The target is a bacterial cyclophilin-like domain-containing protein, possibly a single domain of it. The site consists of strands and adjoining loops that present aromatic, polar and charged side chains to the binder, a nanobody.

Target sequence: MRVILSLFCLFSFVLGEKMEIFVTIKEQKLKAVLAENSSAKALYKELEKGDIIINASDYGGFEKSGKLPSPLPRNDEQITMQPCDIILYSGQTFVLAYDTNSWLLTRLGKLDGISKDELKKLLGTGDAKIRLSVR

Starting nanobody: QVQLVETGGGLVQAGGSLRLSCATSGFTLSDKLLGWYRQAPGKERELVASISDDGYTFYADSVKGRFTISRDNAKNTISLEMNSLKPDDTAVYYCNIYRRGARGSNNWGQGTQVTVSS

A model of the two together, with the target as the first chain:
């Protein structure tokens, strides 16, 4: 019994190491690979309860950002975010980067399959509606 | 014009303490990311500690539990309290700031030498 349970836990760990979500902007559904930290895991768990819609504002010419419904665990490090990075600022602000910024930030993940220039065009100028989902 | 002046370095025996200070002028601290960095001979400059505009702090693993960063916005100063010093902490120490949207560290001052003898 204990050996089977140990094998099951080990098997589950190997199979489930990569978390992915979807980010939808102007009906274009993009995949994002989540970071391996408690902040990203908490985001995933919130999305299992239902989609989150962010009415994001442009900030500084390098990001679109808006508040999450609830704060997430904070794992800030001094980093320089890159285009397509998905970031948690100050525990509750969702950030989608389309250019660089250096600050104390928590990594949540990264968009896959889109370039910096494509992302900037998709986001447009001004506000952007961003839908987060597990499906 | 932005100016940063580091003081408080010196020679100290292992296990001792030092307090570094960074006097700033030409800008407001309250909306900046503030940091202490160090560079040992032959090594790259590395982040030691930083403090965000909302008071959240970060420490490199090598100094966690021994060093404390703080700021005084009214006096335009940034401090680094250094306890339980080790020979491996020997380096020139620098303060620096980031504005939102900066792509990295700005101008570096001359720093202050910290030497820890065994």
């Amino acid at each position: 019994m204990r050996v089977i349970l140990s094998l099951f836990c080990l098997f589950s760990f190997v199979l489930g190491e990569k978390m992915e979500i979807f980010v939808t902007i102007k009906e274009q559904k993009l995949k994002a690979v989540l970071a391996e930290n408690s902040s990203a895991k908490a985001l995933y768990k919130e999305l299992e309860k239902g989609d989150i819609i962010i009415n994001a504002s442009d900030y500084g010419g390098f990001e679109k950002s808006g508040k999450l419904p609830s704060p997430l665990p904070r794992n800030d490090e001094q980093i320089t975010m890159q285009p397509c990075d998905i970031i948690l600022y100050s525990g509750q602000t969702f950030v989608l980067a389309y250019d660089t910024n250096s600050w104390l930030l928590t990594r949540l993940g990264k968009l896959d399959g889109i370039s910096k220039d494509e992302l900037k065009k998709l986001l447009g100028t001004g506000d952007a509606k961003i839908r987060l989902s597990v499906r | 014009q932005v100016q940063l002046v580091e003081t408080g370095g010196g020679l100290v025996q292992a296990g001792g303490s030092l307090r570094l200070s960074c006097a700033t002028s030409g800008f407001t601290l309250s909306d900046k990311l503030l940091g202490w960095y160090r560079q040992a001979p032959g090594k790259e400059r590395e982040l030691v500690a930083s403090i965000s505009d909302d008071g959240y702090t970060f420490y490199a693993d090598s100094v966690k539990g021994r060093f404390t960063i703080s700021r005084d916005n009214a006096k335009n100063t940034i401090s680094l309290e250094m306890n339980s010093l080790k020979p491996d902490d020997t380096a020139v120490y620098y303060c620096n700031i980031y504005r939102r949207g900066a792509r990295g560290s700005n101008n570096w001052g001359q720093g202050t030498q910290v030497t820890v003898s065994s």

Both chains are numbered sequentially, without an antibody numbering scheme, and all replacements are in the nanobody. Every structure and binding outcome here is a prediction, unsupported by any affinity measurement.

The first design carries S52→L in CDR2, where serine rests against target L104. The replacement is expected to hurt. No reliable pose emerges, perhaps because leucine needs more room than this spot offers.

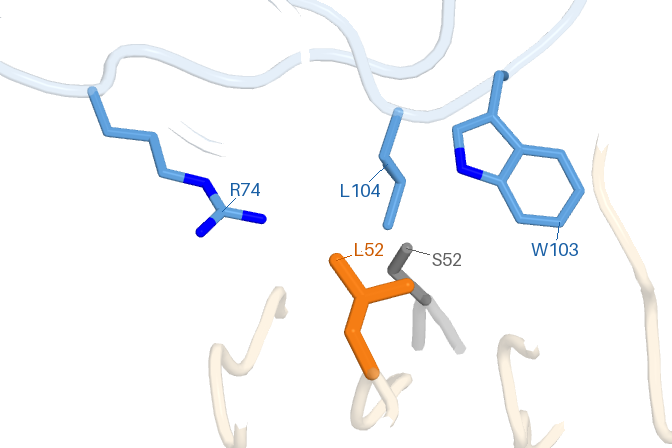
S52→L is shown near target R74, W103 and L104, with the old side chain gray, the new one orange and target residues blue. Dashes in these pictures mark polar contacts in a single prediction; the discussion ignores those that don't recur across predictions.

Y98→S + R100→K + A102→T alters CDR3, where Y98 meets target S102, R100 lies against target Y59, Y89 and W103, and A102 grazes target N101 and S102. Computed binding goes down. The complex is uncertain, and lost packing at 98 or 100 is one possible cause.

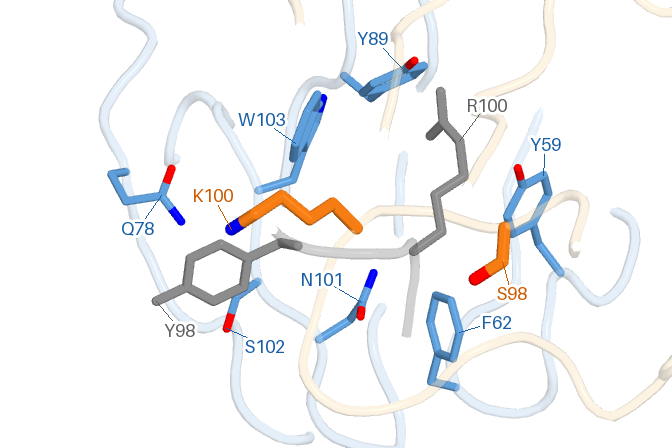
R100→K and Y98→S appear with target Y59, Y89, S102 and W103.

In D31→G + S50→K + R103→I, the original residues respectively brush target W103, hydrogen-bond to target Q78, and link to target D99 by a salt bridge and T100 by a hydrogen bond. The combination is expected to hurt. Removing those polar links may matter, though no dependable pose confirms it.

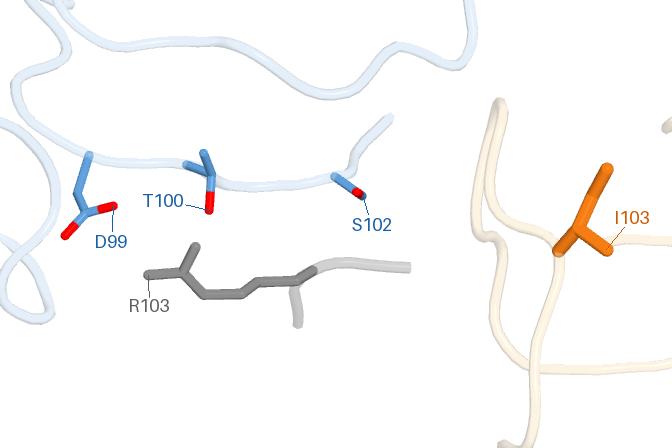
R103→I is overlaid on the earlier pose near target D99, T100 and S102.

S52→D + G101→A + G104→L changes the serine beside target L104, a glycine whose backbone hydrogen-bonds to target N101, and another that skims target S102. Computed binding falls. The placement is unresolved; charge beside leucine or reduced loop flexibility could be responsible.

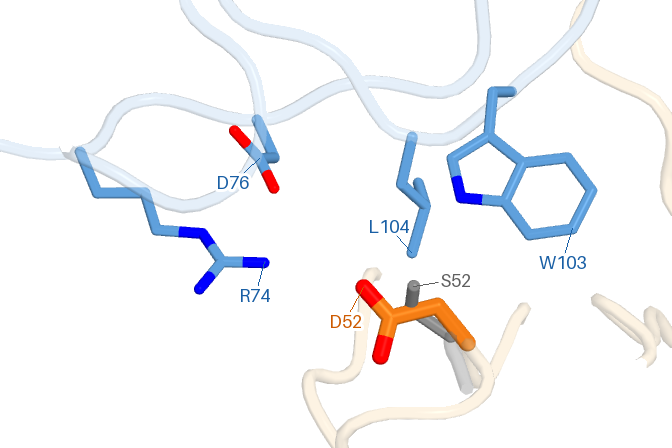
S52→D is overlaid on the earlier pose near target R74, D76, W103 and L104.

G101→D alone replaces the glycine bonded to target N101. This is expected to hurt, and the pose is unreliable. Both alanine and aspartate might disturb a turn that suits glycine.

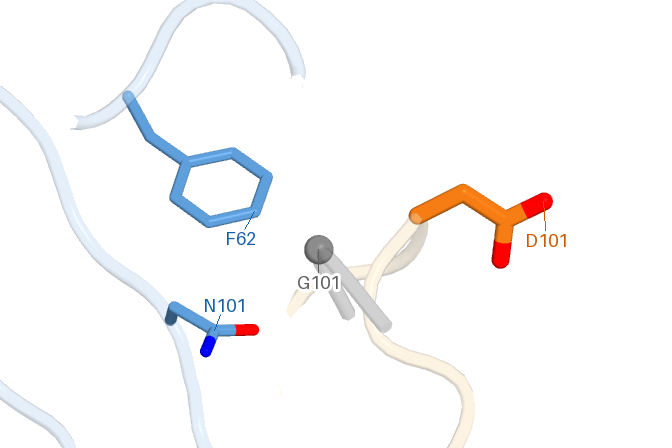
G101→D is superposed on the earlier pose beside target F62 and N101.

D54→V + R100→Y replaces the CDR2 aspartate that salt-bridges target R74 and hydrogen-bonds to target S90, along with the arginine on the target's aromatic patch. Computed binding drops. New contacts cannot be assigned, but valine cannot supply either of the aspartate's bonds, which may contribute.

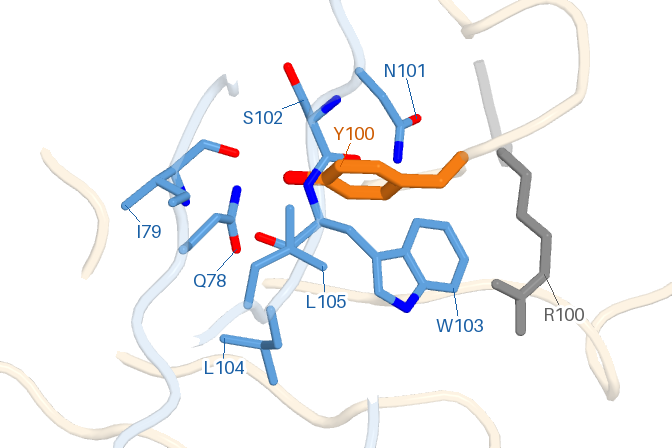
R100→Y is superposed on the earlier pose near target N101, S102, W103 and L104.

L34→A shortens a CDR1 residue that has no consistent target contact. It is expected to help, and this variant succeeds the starting nanobody as the working design. Alanine makes no steady contact either, so contacts do not explain the gain.

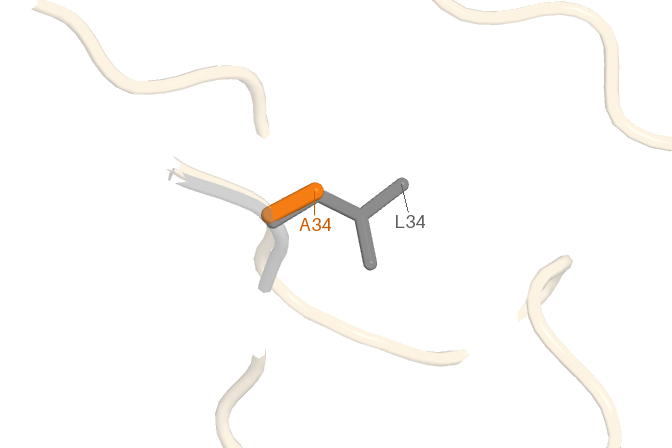
L34→A is shown with no target residue close enough to draw.

D53→E + A102→V enlarges two residues in glancing contact, the first with target W103 and the second with target N101 and S102. Computed binding goes down sharply. With no trustworthy pose, crowding is only a guess.

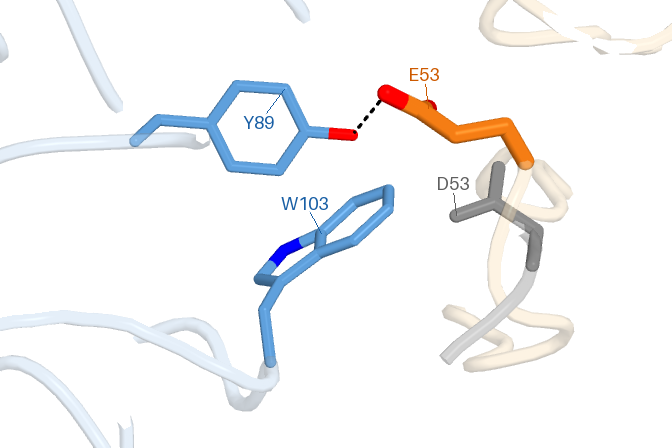
D53→E appears beside target Y89 and W103.

R100→Y + A102→G changes that same alanine and the arginine, which in the working design adds a salt bridge with target E63 to its aromatic contacts. The pair is expected to hurt considerably. The pose is uncertain; losing the bridge or loosening the loop could be the cause.

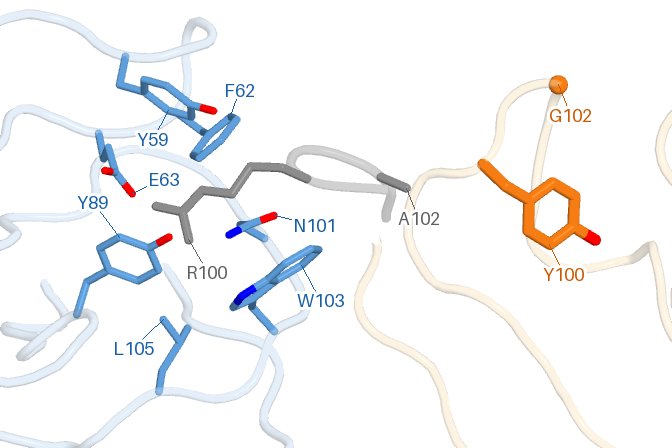
R100→Y + A102→G is laid onto the earlier pose near target Y59, E63, Y89 and W103.

S30→D adds charge at a CDR1 position without a regular target partner. Computed binding goes down. The aspartate also lacks a partner, leaving the loss unexplained by contacts.

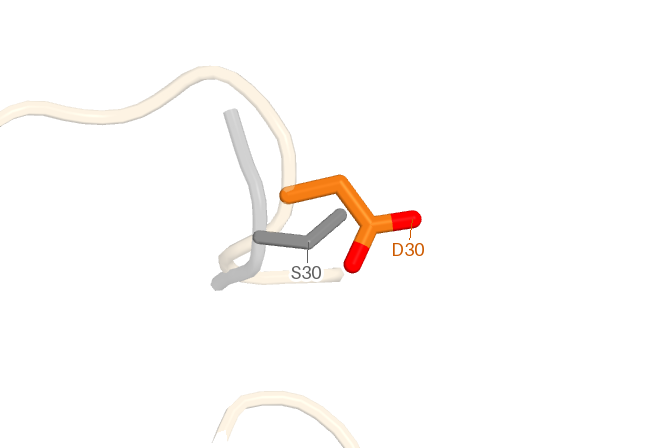
S30→D is shown with no target residue in drawing range.

F58→K + A102→P replaces a CDR2 ring lying against target E77 and L104, and the alanine near target N101 and S102. A large drop in computed binding follows. No pose is convincing, possibly because ring packing is lost or proline constrains CDR3.

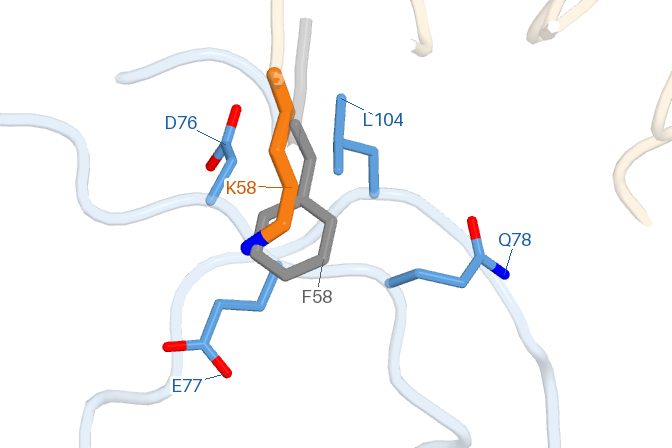
F58→K appears with target D76, E77, Q78 and L104.

D54→E lengthens the acid bonded to target R74 and S90 by one methylene. It is expected to hurt greatly, and the complex is poorly defined. Since charge is preserved, these bonds probably depend on aspartate's exact reach.

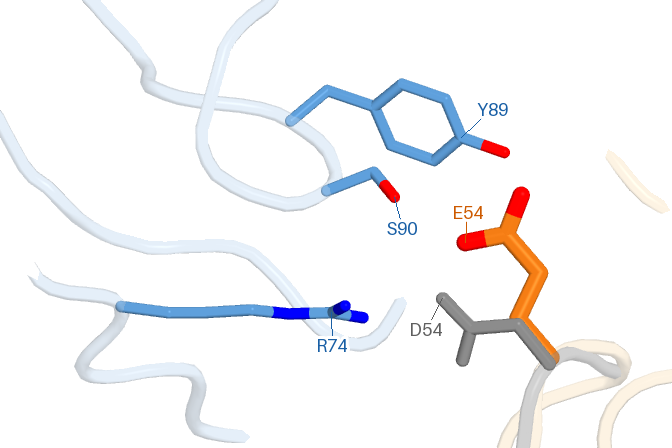
D54→E is laid onto the earlier pose beside target R74, Y89 and S90.

D53→E + Y98→K + A102→V changes the aspartate grazing target W103, the tyrosine against target S102 and the alanine skimming target N101 and S102. Computed binding goes up sharply, making this the working design. E53 hydrogen-bonds to target Y89 and W103, K98 leans on W103, and V102 brushes target F62 and N101. Binder R103 gains packing against target D99, while binder L33 loses target Q78 and binder G101 loses its backbone bond. Only Y98→K separates this design from the unfavorable D53→E + A102→V, so lysine makes the difference in this background, perhaps by letting the loops settle where glutamate reaches its partners.

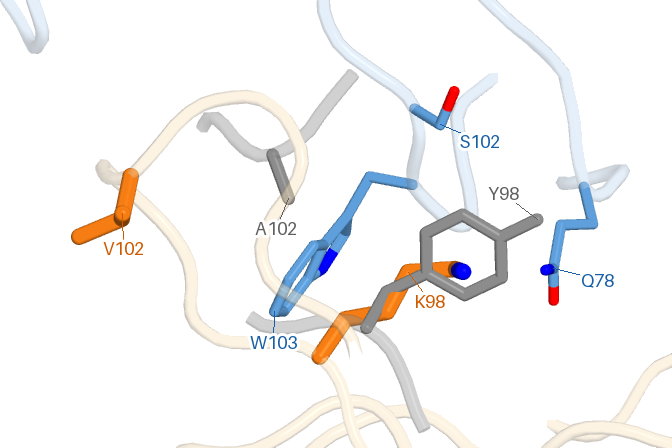
Y98→K and A102→V appear with target Q78, S102 and W103.

L33→D + S52→D replaces a CDR1 leucine lying on target W103 and L104, and the serine beside that same L104. The design is expected to hurt substantially. It yields no reliable pose, plausibly because burying two carboxylates against nonpolar side chains is costly.

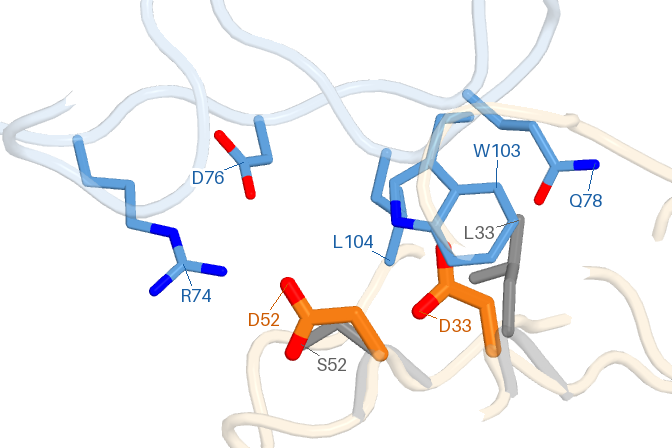
L33→D + S52→D is overlaid on the earlier pose near target Q78, W103 and L104.

In R100→Y + N106→D, the outgoing arginine hydrogen-bonds to target Y59 and contacts Y59, Y89 and W103, while the CDR3 asparagine has no steady partner. Computed binding goes up, and both replacements enter the working design. Y100 nestles among target Y59, F62, E63, Y89, N101 and W103 and hydrogen-bonds to E63; D106 remains unengaged. Binder G101 regains its backbone bond, while binder K98 and R103 lose their packing on target W103 and D99. A hydroxyl-bearing ring plausibly suits this aromatic, partly acidic patch, but its effect is not isolated, and it accompanied losses in other combinations.

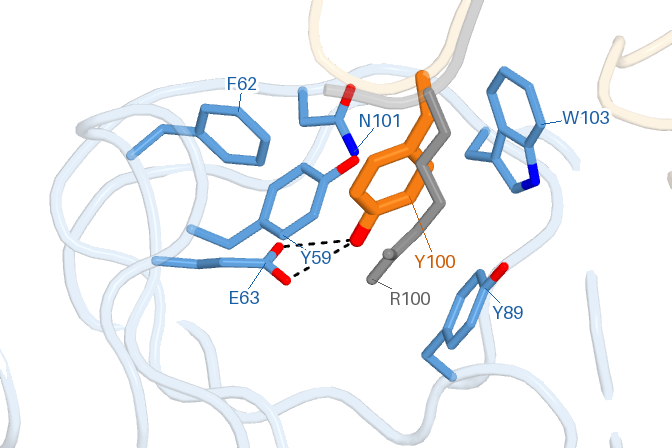
R100→Y appears among target Y59, F62, E63, Y89, N101 and W103.

F58→Y + V102→G adds a hydroxyl to the ring on target E77 and L104 and removes a side chain now without steady contact. Computed binding is essentially unchanged, so the working design stands. Y58 keeps the same partners and G102 only grazes target N101, suggesting some tolerance at both positions.

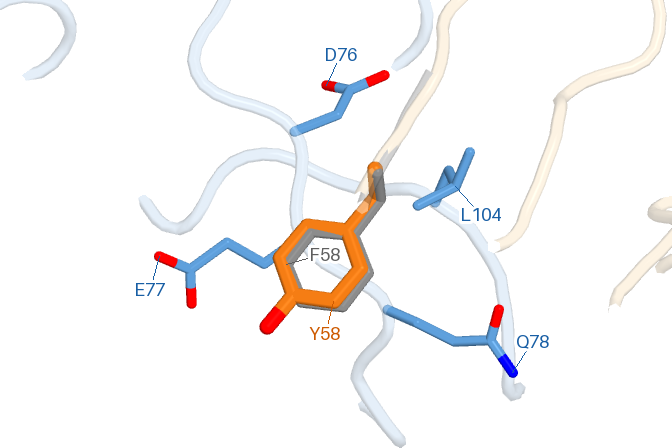
F58→Y appears with target D76, E77, Q78 and L104.

The best design overall carries L34→A + D53→E + Y98→K + R100→Y + A102→V + N106→D. Its interface is confidently modelled, and its predicted binding is far better than that of the start.

Final nanobody: QVQLVETGGGLVQAGGSLRLSCATSGFTLSDKLAGWYRQAPGKERELVASISEDGYTFYADSVKGRFTISRDNAKNTISLEMNSLKPDDTAVYYCNIKRYGVRGSDNWGQGTQVTVSS

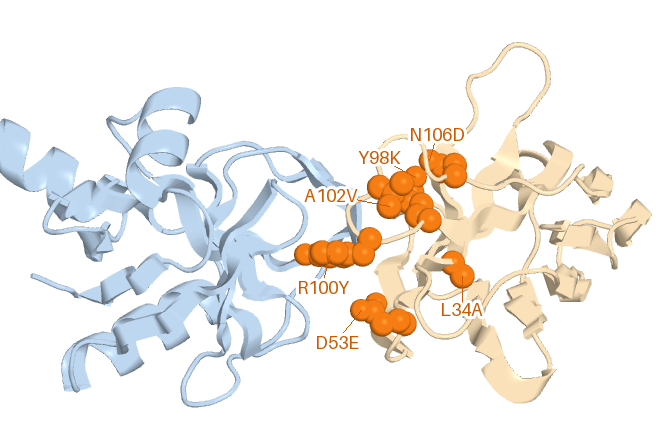
The final complex has the target in pale blue, the binder in pale orange and side chains differing from the start as orange spheres.

The predictions favor a binder that covers the target's aromatic patch and hydrogen-bonds to its polar groups. In the final combination, binder Y100 supplies a ring and a hydroxyl for target E63, E53 reaches target Y89 and W103, and G101 offers its backbone to target N101. Target L104 is covered by the binder's nonpolar L33, small S52 and an aromatic residue at 58. Binder D54 provides the short acid for target R74 and S90, Y56 bonds to the backbone of target R74 and D76, and framework Y37, L47 and S50 surround target Q78. Binder A34, and K98 alongside E53 and V102, are favored despite lacking steady contacts in the final complex.

The predictions disfavor leucine at binder position 52, a longer acid at 54, aspartate at 30 or 101, and paired acids at 33 and 52. Replacements at 53, 98, 100 and 102 are best judged together, since the same side chain can accompany a computed gain or loss depending on the rest of the binder.